User: The target is the ricin B lectin domain-containing protein from Rhizoctonia solani.

Target sequence: MTGISLPAGTYILQNAATNSLLDLWNSESTEGSVIQGHQPNGGNNQKWVLAWTGIGNSVTLRNVASGTYIGKGSTGVVEGSPVLGSSTPERLLLVAVDKGFAIEATDNRAYVLDLAQNSSANRVPAVYRNNNANDTQKWYFVKQD

Starting binder: DEVELAKKLYKAAKKNASPKQLERFKEYLLFMVAHAGDFDFNAPLTDENKAGVKELEELFEKQ

Predicted structure:
Amino acid sequence: MTGISLPAGTYILQNAATNSLLDLWNSESTEGSVIQGHQPNGGNNQKWVLAWTGIGNSVTLRNVASGTYIGKGSTGVVEGSPVLGSSTPERLLLVAVDKGFAIEATDNRAYVLDLAQNSSANRVPAVYRNNNANDTQKWYFVKQD
Amino acid sequence: DEVELAKKLYKAAKKNASPKQLERFKEYLLFMVAHAGDFDFNAPLTDENKAGVKELEELFEKQ
């Protein structure tokens, strides 16, 4: 499947299983700020700027509220490790799937952005997990600008 | 259920997070367990949620 190219710009990311949005907890800009699923609230902490890096087909996702990026723990990505806000972006690959996109970590493409559980509750942490094609690993990118 | 999820997430985070990242993540996990099943952040904690917080805090102290 060839990927659909997403234009650079501002998006909300809606989880295909839960319909909750990718959210930066408390709009925090500190290293290690937590990224979670949360019900839509219109806040800038639920808006992400997609930019192409110029390195392969990779992108970064920068939170509008904090100016920090989707990142990871300092030693890399492991199964179930948290998705953490950082001034150092993780380069991500968007792979078109049957419901939006899978979001692969470039340092190990076996791992994708997931929600820790299939729940629409506020405060479900985002994690990196092995791609298993569950709908919690699929994200609709809805342009906001 | 939220406590067991929090324990799994903590164990995974310990493998790759810096001390600063891990401390921030611990705060989040306590908040997550304290307000499990609650759409109102200002609601009083239930006895079950308080017990879960205590259990998680004990795990953090042993690690």

Advisor: All structures and binding outcomes here are computed rather than measured, reflecting how a structure prediction model rates each variant's interface.

User: What does Y28L do?

Advisor: It is expected to hurt badly. Binder Tyr28, in helix 2, lies against target Trp25, Val34, Gln36, Arg123 and Pro125, hydrogen-bonding to Gln36 and the Arg123 backbone. The variant cannot be placed reliably, probably because leucine lacks both the broad ring and the hydroxyl.

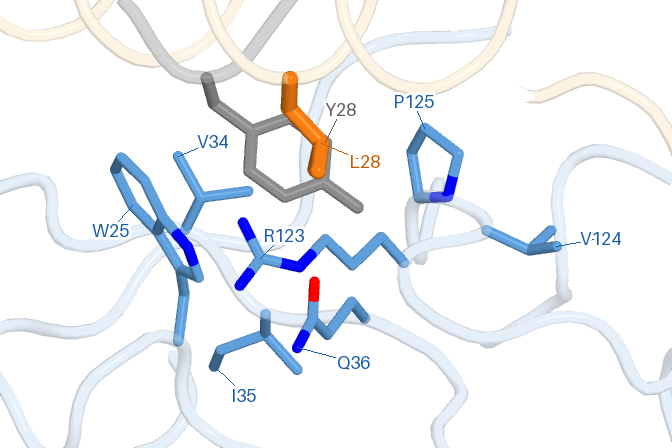
Y28L, with the old side chain gray, the new one orange and target residues, including Trp25, Gln36 and Arg123, blue. Throughout, dashed lines are the polar contacts of just the one model drawn; the discussion ignores those that don't recur across predictions.

User: And A17Y+Y28V+M32N+F39L?

Advisor: The modelled interface deteriorates sharply, leaving no dependable pose. Besides removing binder Tyr28, this step makes Met32 polar where it meets target Pro125, and alters loop residues near target Ser74 and Gln39. Losing the tyrosine may suffice, but the effects cannot be separated.

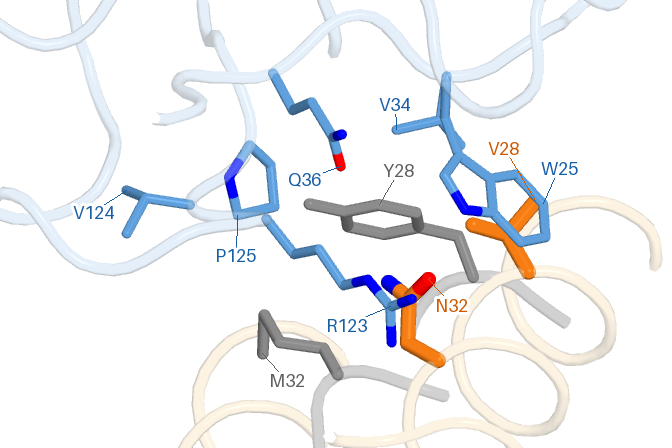
Y28V+M32N near target Trp25, Val34 and Pro125.

User: What about E2R+Q21I+R24A+M32Q?

Advisor: This variant is far less likely to bind, by the model. In helix 2, binder Gln21 hydrogen-bonds to the backbone of target Lys72 and Ser74, while binder Arg24 forms a salt bridge with target Glu28. The new contacts are uncertain, but isoleucine and alanine side chains can supply neither interaction.

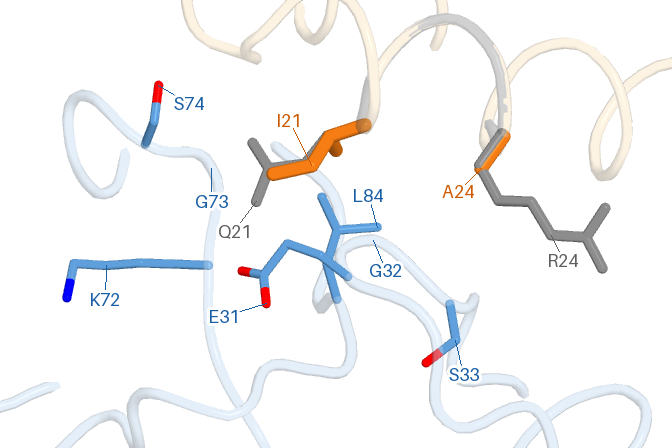
Q21I+R24A, overlaid on the earlier pose, near target Gly32, Lys72 and Ser74.

User: How does A13T+E27F+F31N+F39M fare?

Advisor: The predicted effect is strongly negative. Binder Phe31 rests against target Trp25 and Arg123, and binder Ala13 against target Pro82. Asparagine may give up useful aromatic surface while threonine crowds the proline, though no trustworthy pose confirms either idea.

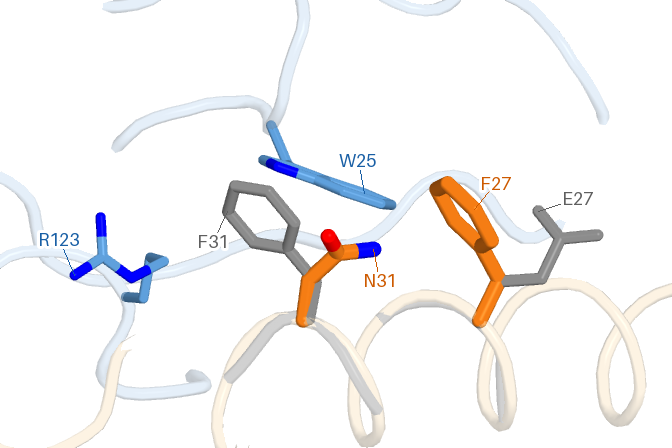
F31N+E27F, overlaid on the earlier pose, beside target Trp25 and Arg123.

User: What happens with E2D+A13Q+D38E+F39E?

Advisor: It is expected to reduce affinity. Glutamine needs more room than binder Ala13 beside target Pro82, and glutamates replace binder loop residues that contact target Arg123 and Gln39. Crowding or added negative charge could be responsible, but the binding geometry is unresolved.

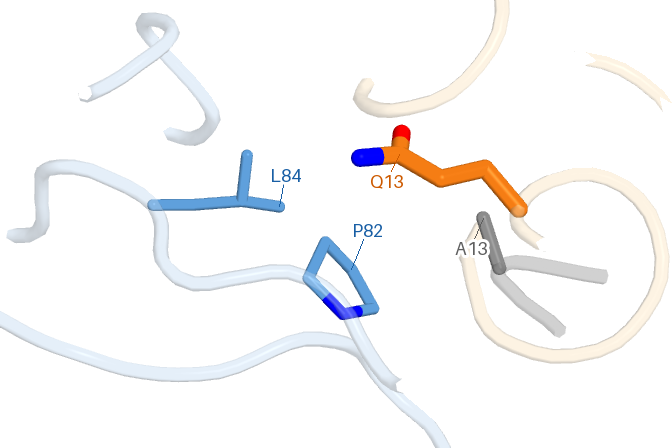
A13Q beside target Pro82 and Leu84.

User: And K15H+N16H+Q21M+F25Y?

Advisor: This step is expected to hurt. Binder Lys15 and Asn16 end helix 1, hydrogen-bonding to the target loop around Thr75. A histidine ring at position 16 may fit poorly there, and methionine cannot reproduce the hydrogen bonds of binder Gln21. Without a firm pose, both remain inferences.

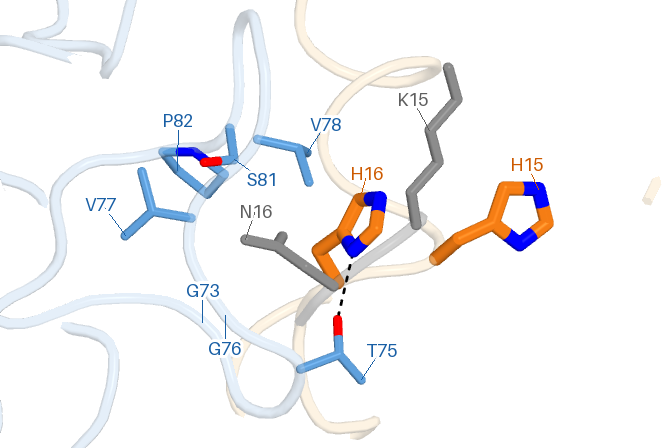
N16H+K15H near target Thr75, Gly76 and Ser81.

User: What does D38N do alone?

Advisor: The predicted effect is negative, and the binder's placement becomes uncertain. Binder Asp38, in the loop after helix 2, makes a backbone hydrogen bond to target Arg123. Asparagine could do the same, so the contacts do not explain this result.

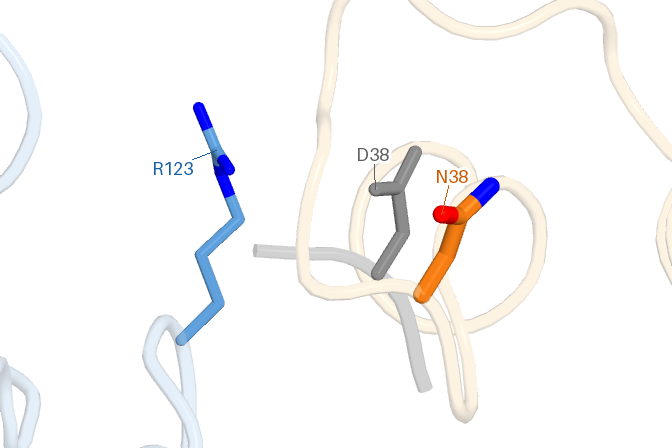
D38N beside target Arg123.

User: And E27A?

Advisor: The modelled interface deteriorates greatly. Binder Glu27, in helix 2, only grazes target Trp25, and the variant has no reliable pose. So slight a contact does not account for so large a loss.

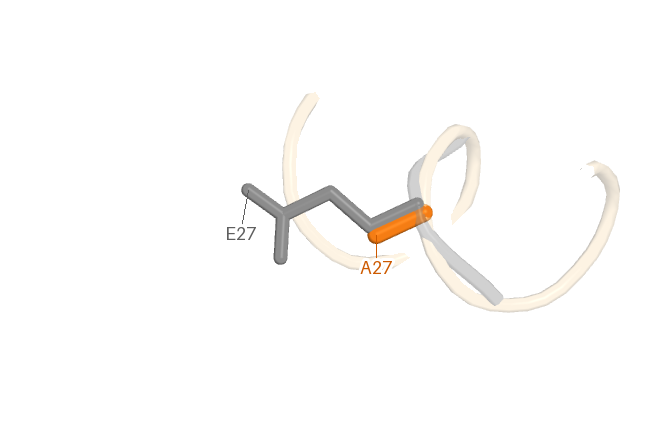
E27A, overlaid on the earlier pose, with no target residue close enough to be drawn.

User: What about L9F+K20M+E27V+Y28R?

Advisor: By the model, binding becomes much less likely. Binder Leu9, in helix 1, sits against target Ala116 and Pro125, where phenylalanine may be too bulky. Arginine also puts a flexible, charged chain in place of binder Tyr28, plausibly a poor match for its partly nonpolar site. The new contacts cannot be established.

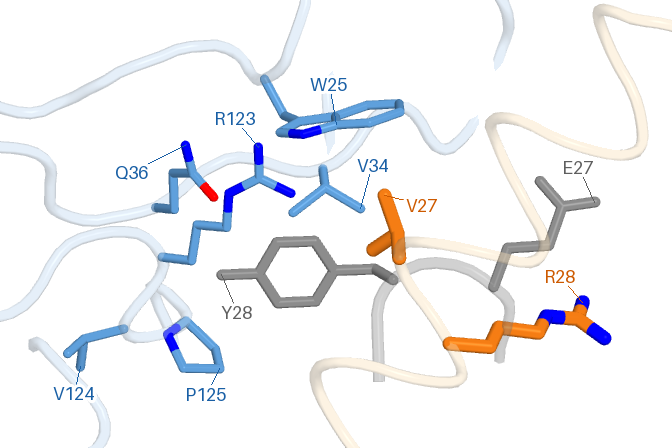
Y28R+E27V near target Trp25, Gln36 and Arg123.

User: How does A13S fare?

Advisor: It is expected to reduce affinity. The methyl group of binder Ala13 touches the ring of target Pro82. Serine's position is uncertain, but its hydroxyl may suit that nonpolar contact less well, and it is also a poorer helix former.

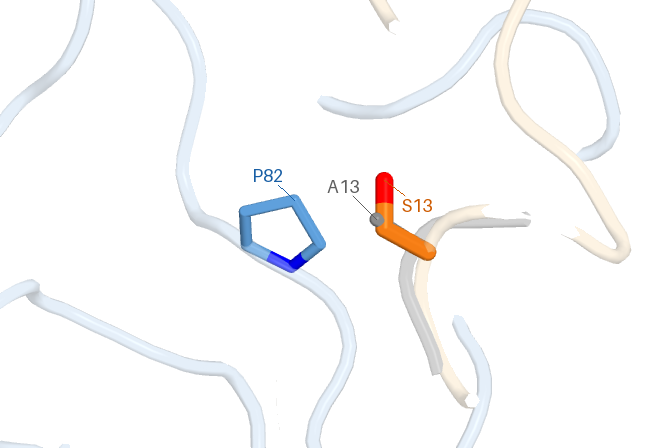
A13S, overlaid on the earlier pose, beside target Pro82.

User: And R24D+F25Y+E27R+F39I?

Advisor: The predicted effect is large and negative, with no settled pose. Aspartate at binder position 24 could repel target Glu28, which the arginine attracts. Binder Phe25 also gains a hydroxyl near the nonpolar target residues Val34 and Pro82. Any of these substitutions could contribute.

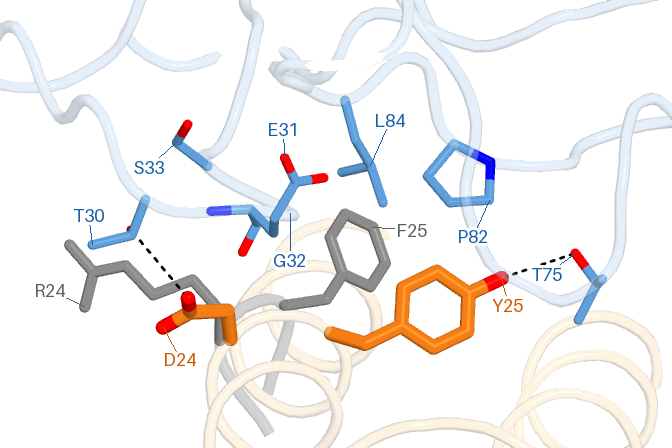
R24D+F25Y near target Gly32, Pro82 and Leu84.

User: What does A12E+E27W+Y28Q+D38F do?

Advisor: It is expected to hurt severely. Binder Ala12 lies against target Gly80, probably leaving little room for glutamate. Glutamine can form hydrogen bonds but lacks the flat ring of binder Tyr28. The model cannot position this variant with confidence, so the cause stays open.

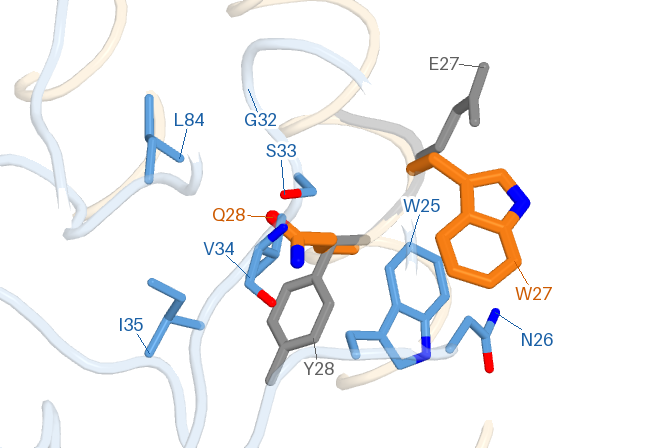
Y28Q+E27W, overlaid on the earlier pose, near target Trp25 and Val34.

User: What about N16S+F25Y+Y28F+F41P?

Advisor: The modelled interface deteriorates, and the new contacts are unclear. Phenylalanine keeps the ring of binder Tyr28 but lacks the hydroxyl for bonding to target Gln36 and Arg123. Proline replaces binder Phe41, another neighbour of that arginine. The retained ring may explain why the loss is milder than in the earlier steps that replace Tyr28.

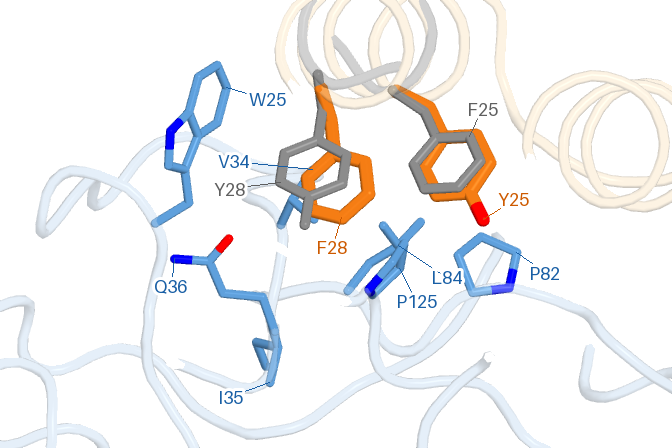
Y28F+F25Y, overlaid on the earlier pose, near target Val34, Gln36 and Pro82.

User: And Y28I?

Advisor: It is expected to reduce affinity greatly. Like leucine, isoleucine yields no convincing pose. Hydrophobicity alone apparently cannot replace the aromatic contact and hydrogen bonding of binder Tyr28 around target Trp25 and Gln36.

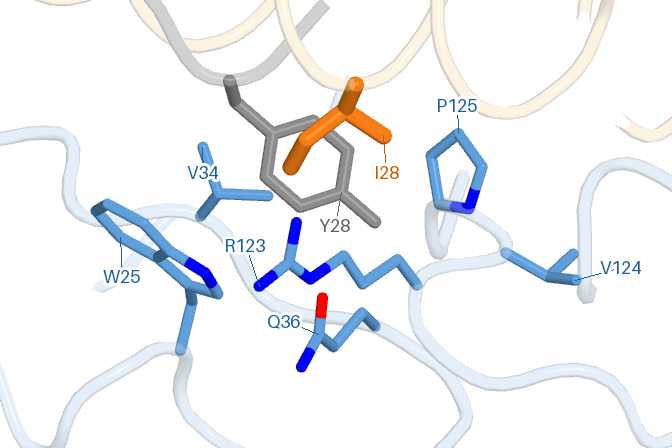
Y28I among target Trp25, Val34, Gln36 and Pro125.

User: How does L9P+A12G+Y28R+F41L fare?

Advisor: The model makes it far less likely to bind, with no clear placement. Binder Tyr28 is lost again, and proline and glycine may destabilize helix 1 where it meets target Ala116, Pro125 and Gly80.

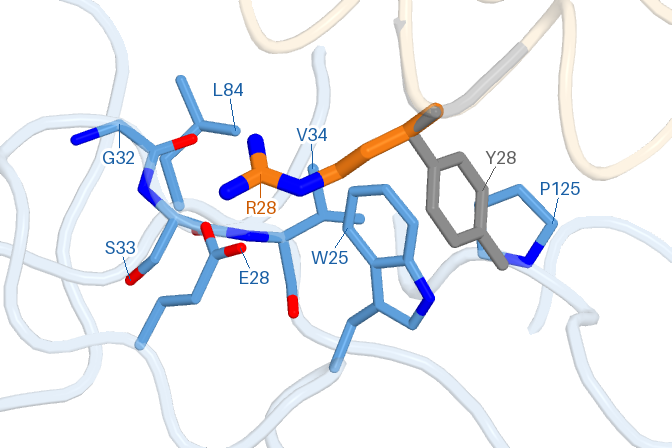
Y28R, overlaid on the earlier pose, near target Trp25, Glu28 and Val34.

User: What does N16A do?

Advisor: The modelled interface improves greatly, making this the best design so far. Binder Ala16 keeps the backbone hydrogen bonds with target Ser74 and Thr75 but gives up asparagine's bonds to target Gly76 and Ser81. Binder Arg24 also loses contact with target Gly32. The gain may arise because alanine favors the helix and fits against this loop without burying a polar amide, whose hydrogen bonds may not repay the cost of shedding water.

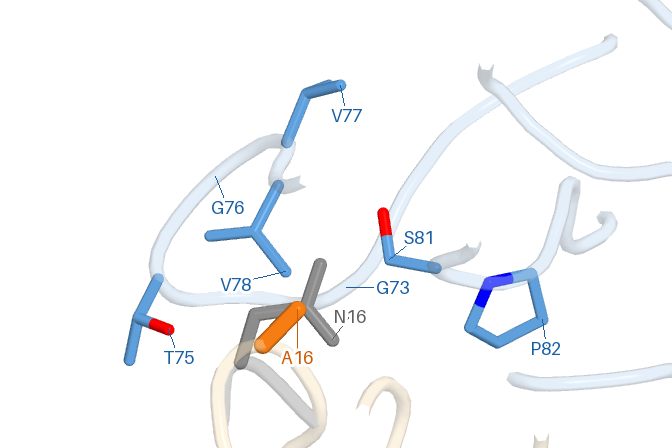
N16A beside target Thr75, Gly76 and Ser81.

User: With N16A carried forward, what about R24K+D38N+F39D+L59W?

Advisor: It is expected to enhance affinity and becomes the best design so far. Binder Lys24 keeps the salt bridge to target Glu28 and touches target Gly32 instead of Trp25. In the N16A design, binder Asp38 has no stable contact, whereas Asn38 makes a backbone hydrogen bond to target Arg123. Binder Asp39 trades phenylalanine's packing against target Ala121 and Asn122 for a hydrogen bond to Asn122, plausibly suiting that polar patch. Binder Trp59, in helix 3, makes no lasting target contact, like the leucine before it.

Elsewhere, binder Gln21, Glu27 and His35 gain contacts with target Ser74, Trp25 and Arg123, respectively. No single substitution can take the credit, and D38N alone is predicted to hurt the starting design.

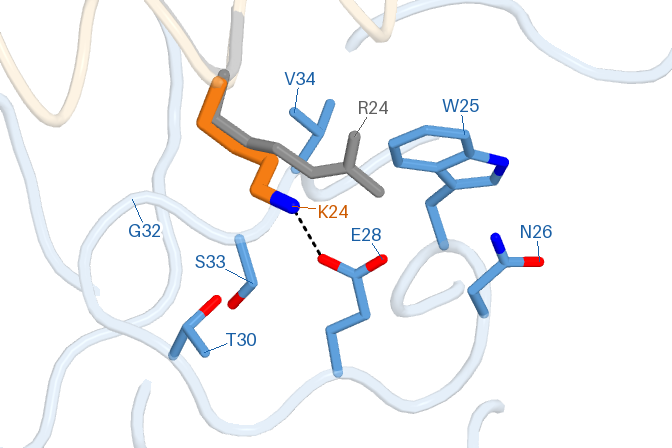
R24K near target Trp25, Glu28 and Gly32.

User: Keeping those substitutions, what does A12V+A13V+A16F+A17L do?

Advisor: The predicted effect is strongly negative. These binder alanines lie close to target Gly80, Pro82 and the loop from Gly73 to Thr75. Larger side chains probably hold helix 1 away from that surface, although there is no reliable pose to show it.

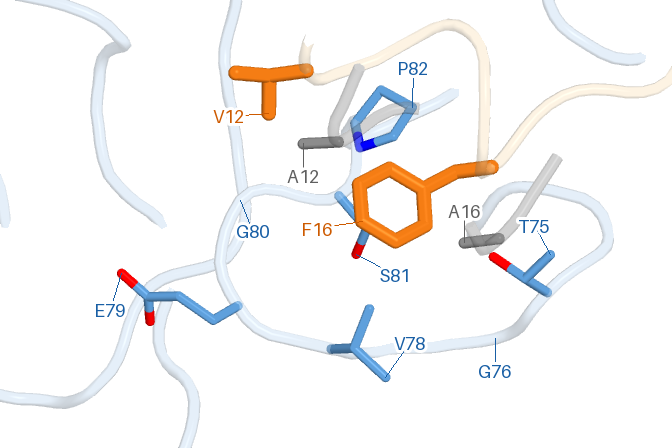
A16F+A12V near target Thr75, Gly80 and Pro82.

User: Which design is best overall?

Advisor: The one carrying N16A+R24K+D38N+F39D+L59W. By the model, it is far more likely to bind than the start, and its interface is confidently predicted.

Its sequence: DEVELAKKLYKAAKKAASPKQLEKFKEYLLFMVAHAGNDDFNAPLTDENKAGVKELEEWFEKQ

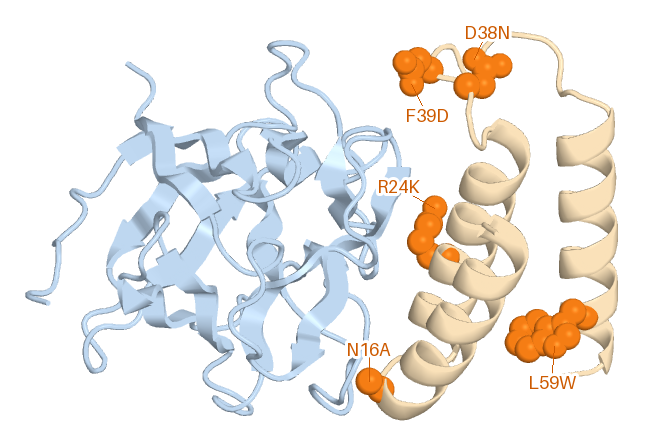
The whole final complex, with the target pale blue, the binder pale orange and side chains that differ from the start as orange spheres.

User: What does this target want from a binder?

Advisor: The predictions favor an aromatic face on helix 2, centred on binder Tyr28, whose ring and hydroxyl engage the target patch of Trp25, Val34, Gln36, Arg123 and Pro125. Binder Leu9, Phe25, Phe31 and Met32 add nonpolar packing around it.

They also favor alanine at binder positions 13 and 16, and probably 12, where helix 1 approaches the target loop from Ser74 to Pro82 closely enough for backbone hydrogen bonds. Polar contacts complete the modelled interface: binder Gln21 reaches the target backbone, a positive side chain at position 24 pairs with target Glu28, and binder Asn38 and Asp39, favored only as part of a combined step, meet target Arg123 and Asn122.

The predictions argue against replacing binder Tyr28, making position 13 polar or trimming Glu27 to alanine. Less directly, the combined steps warn against adding bulk at the end of helix 1 or removing the positive charge at position 24.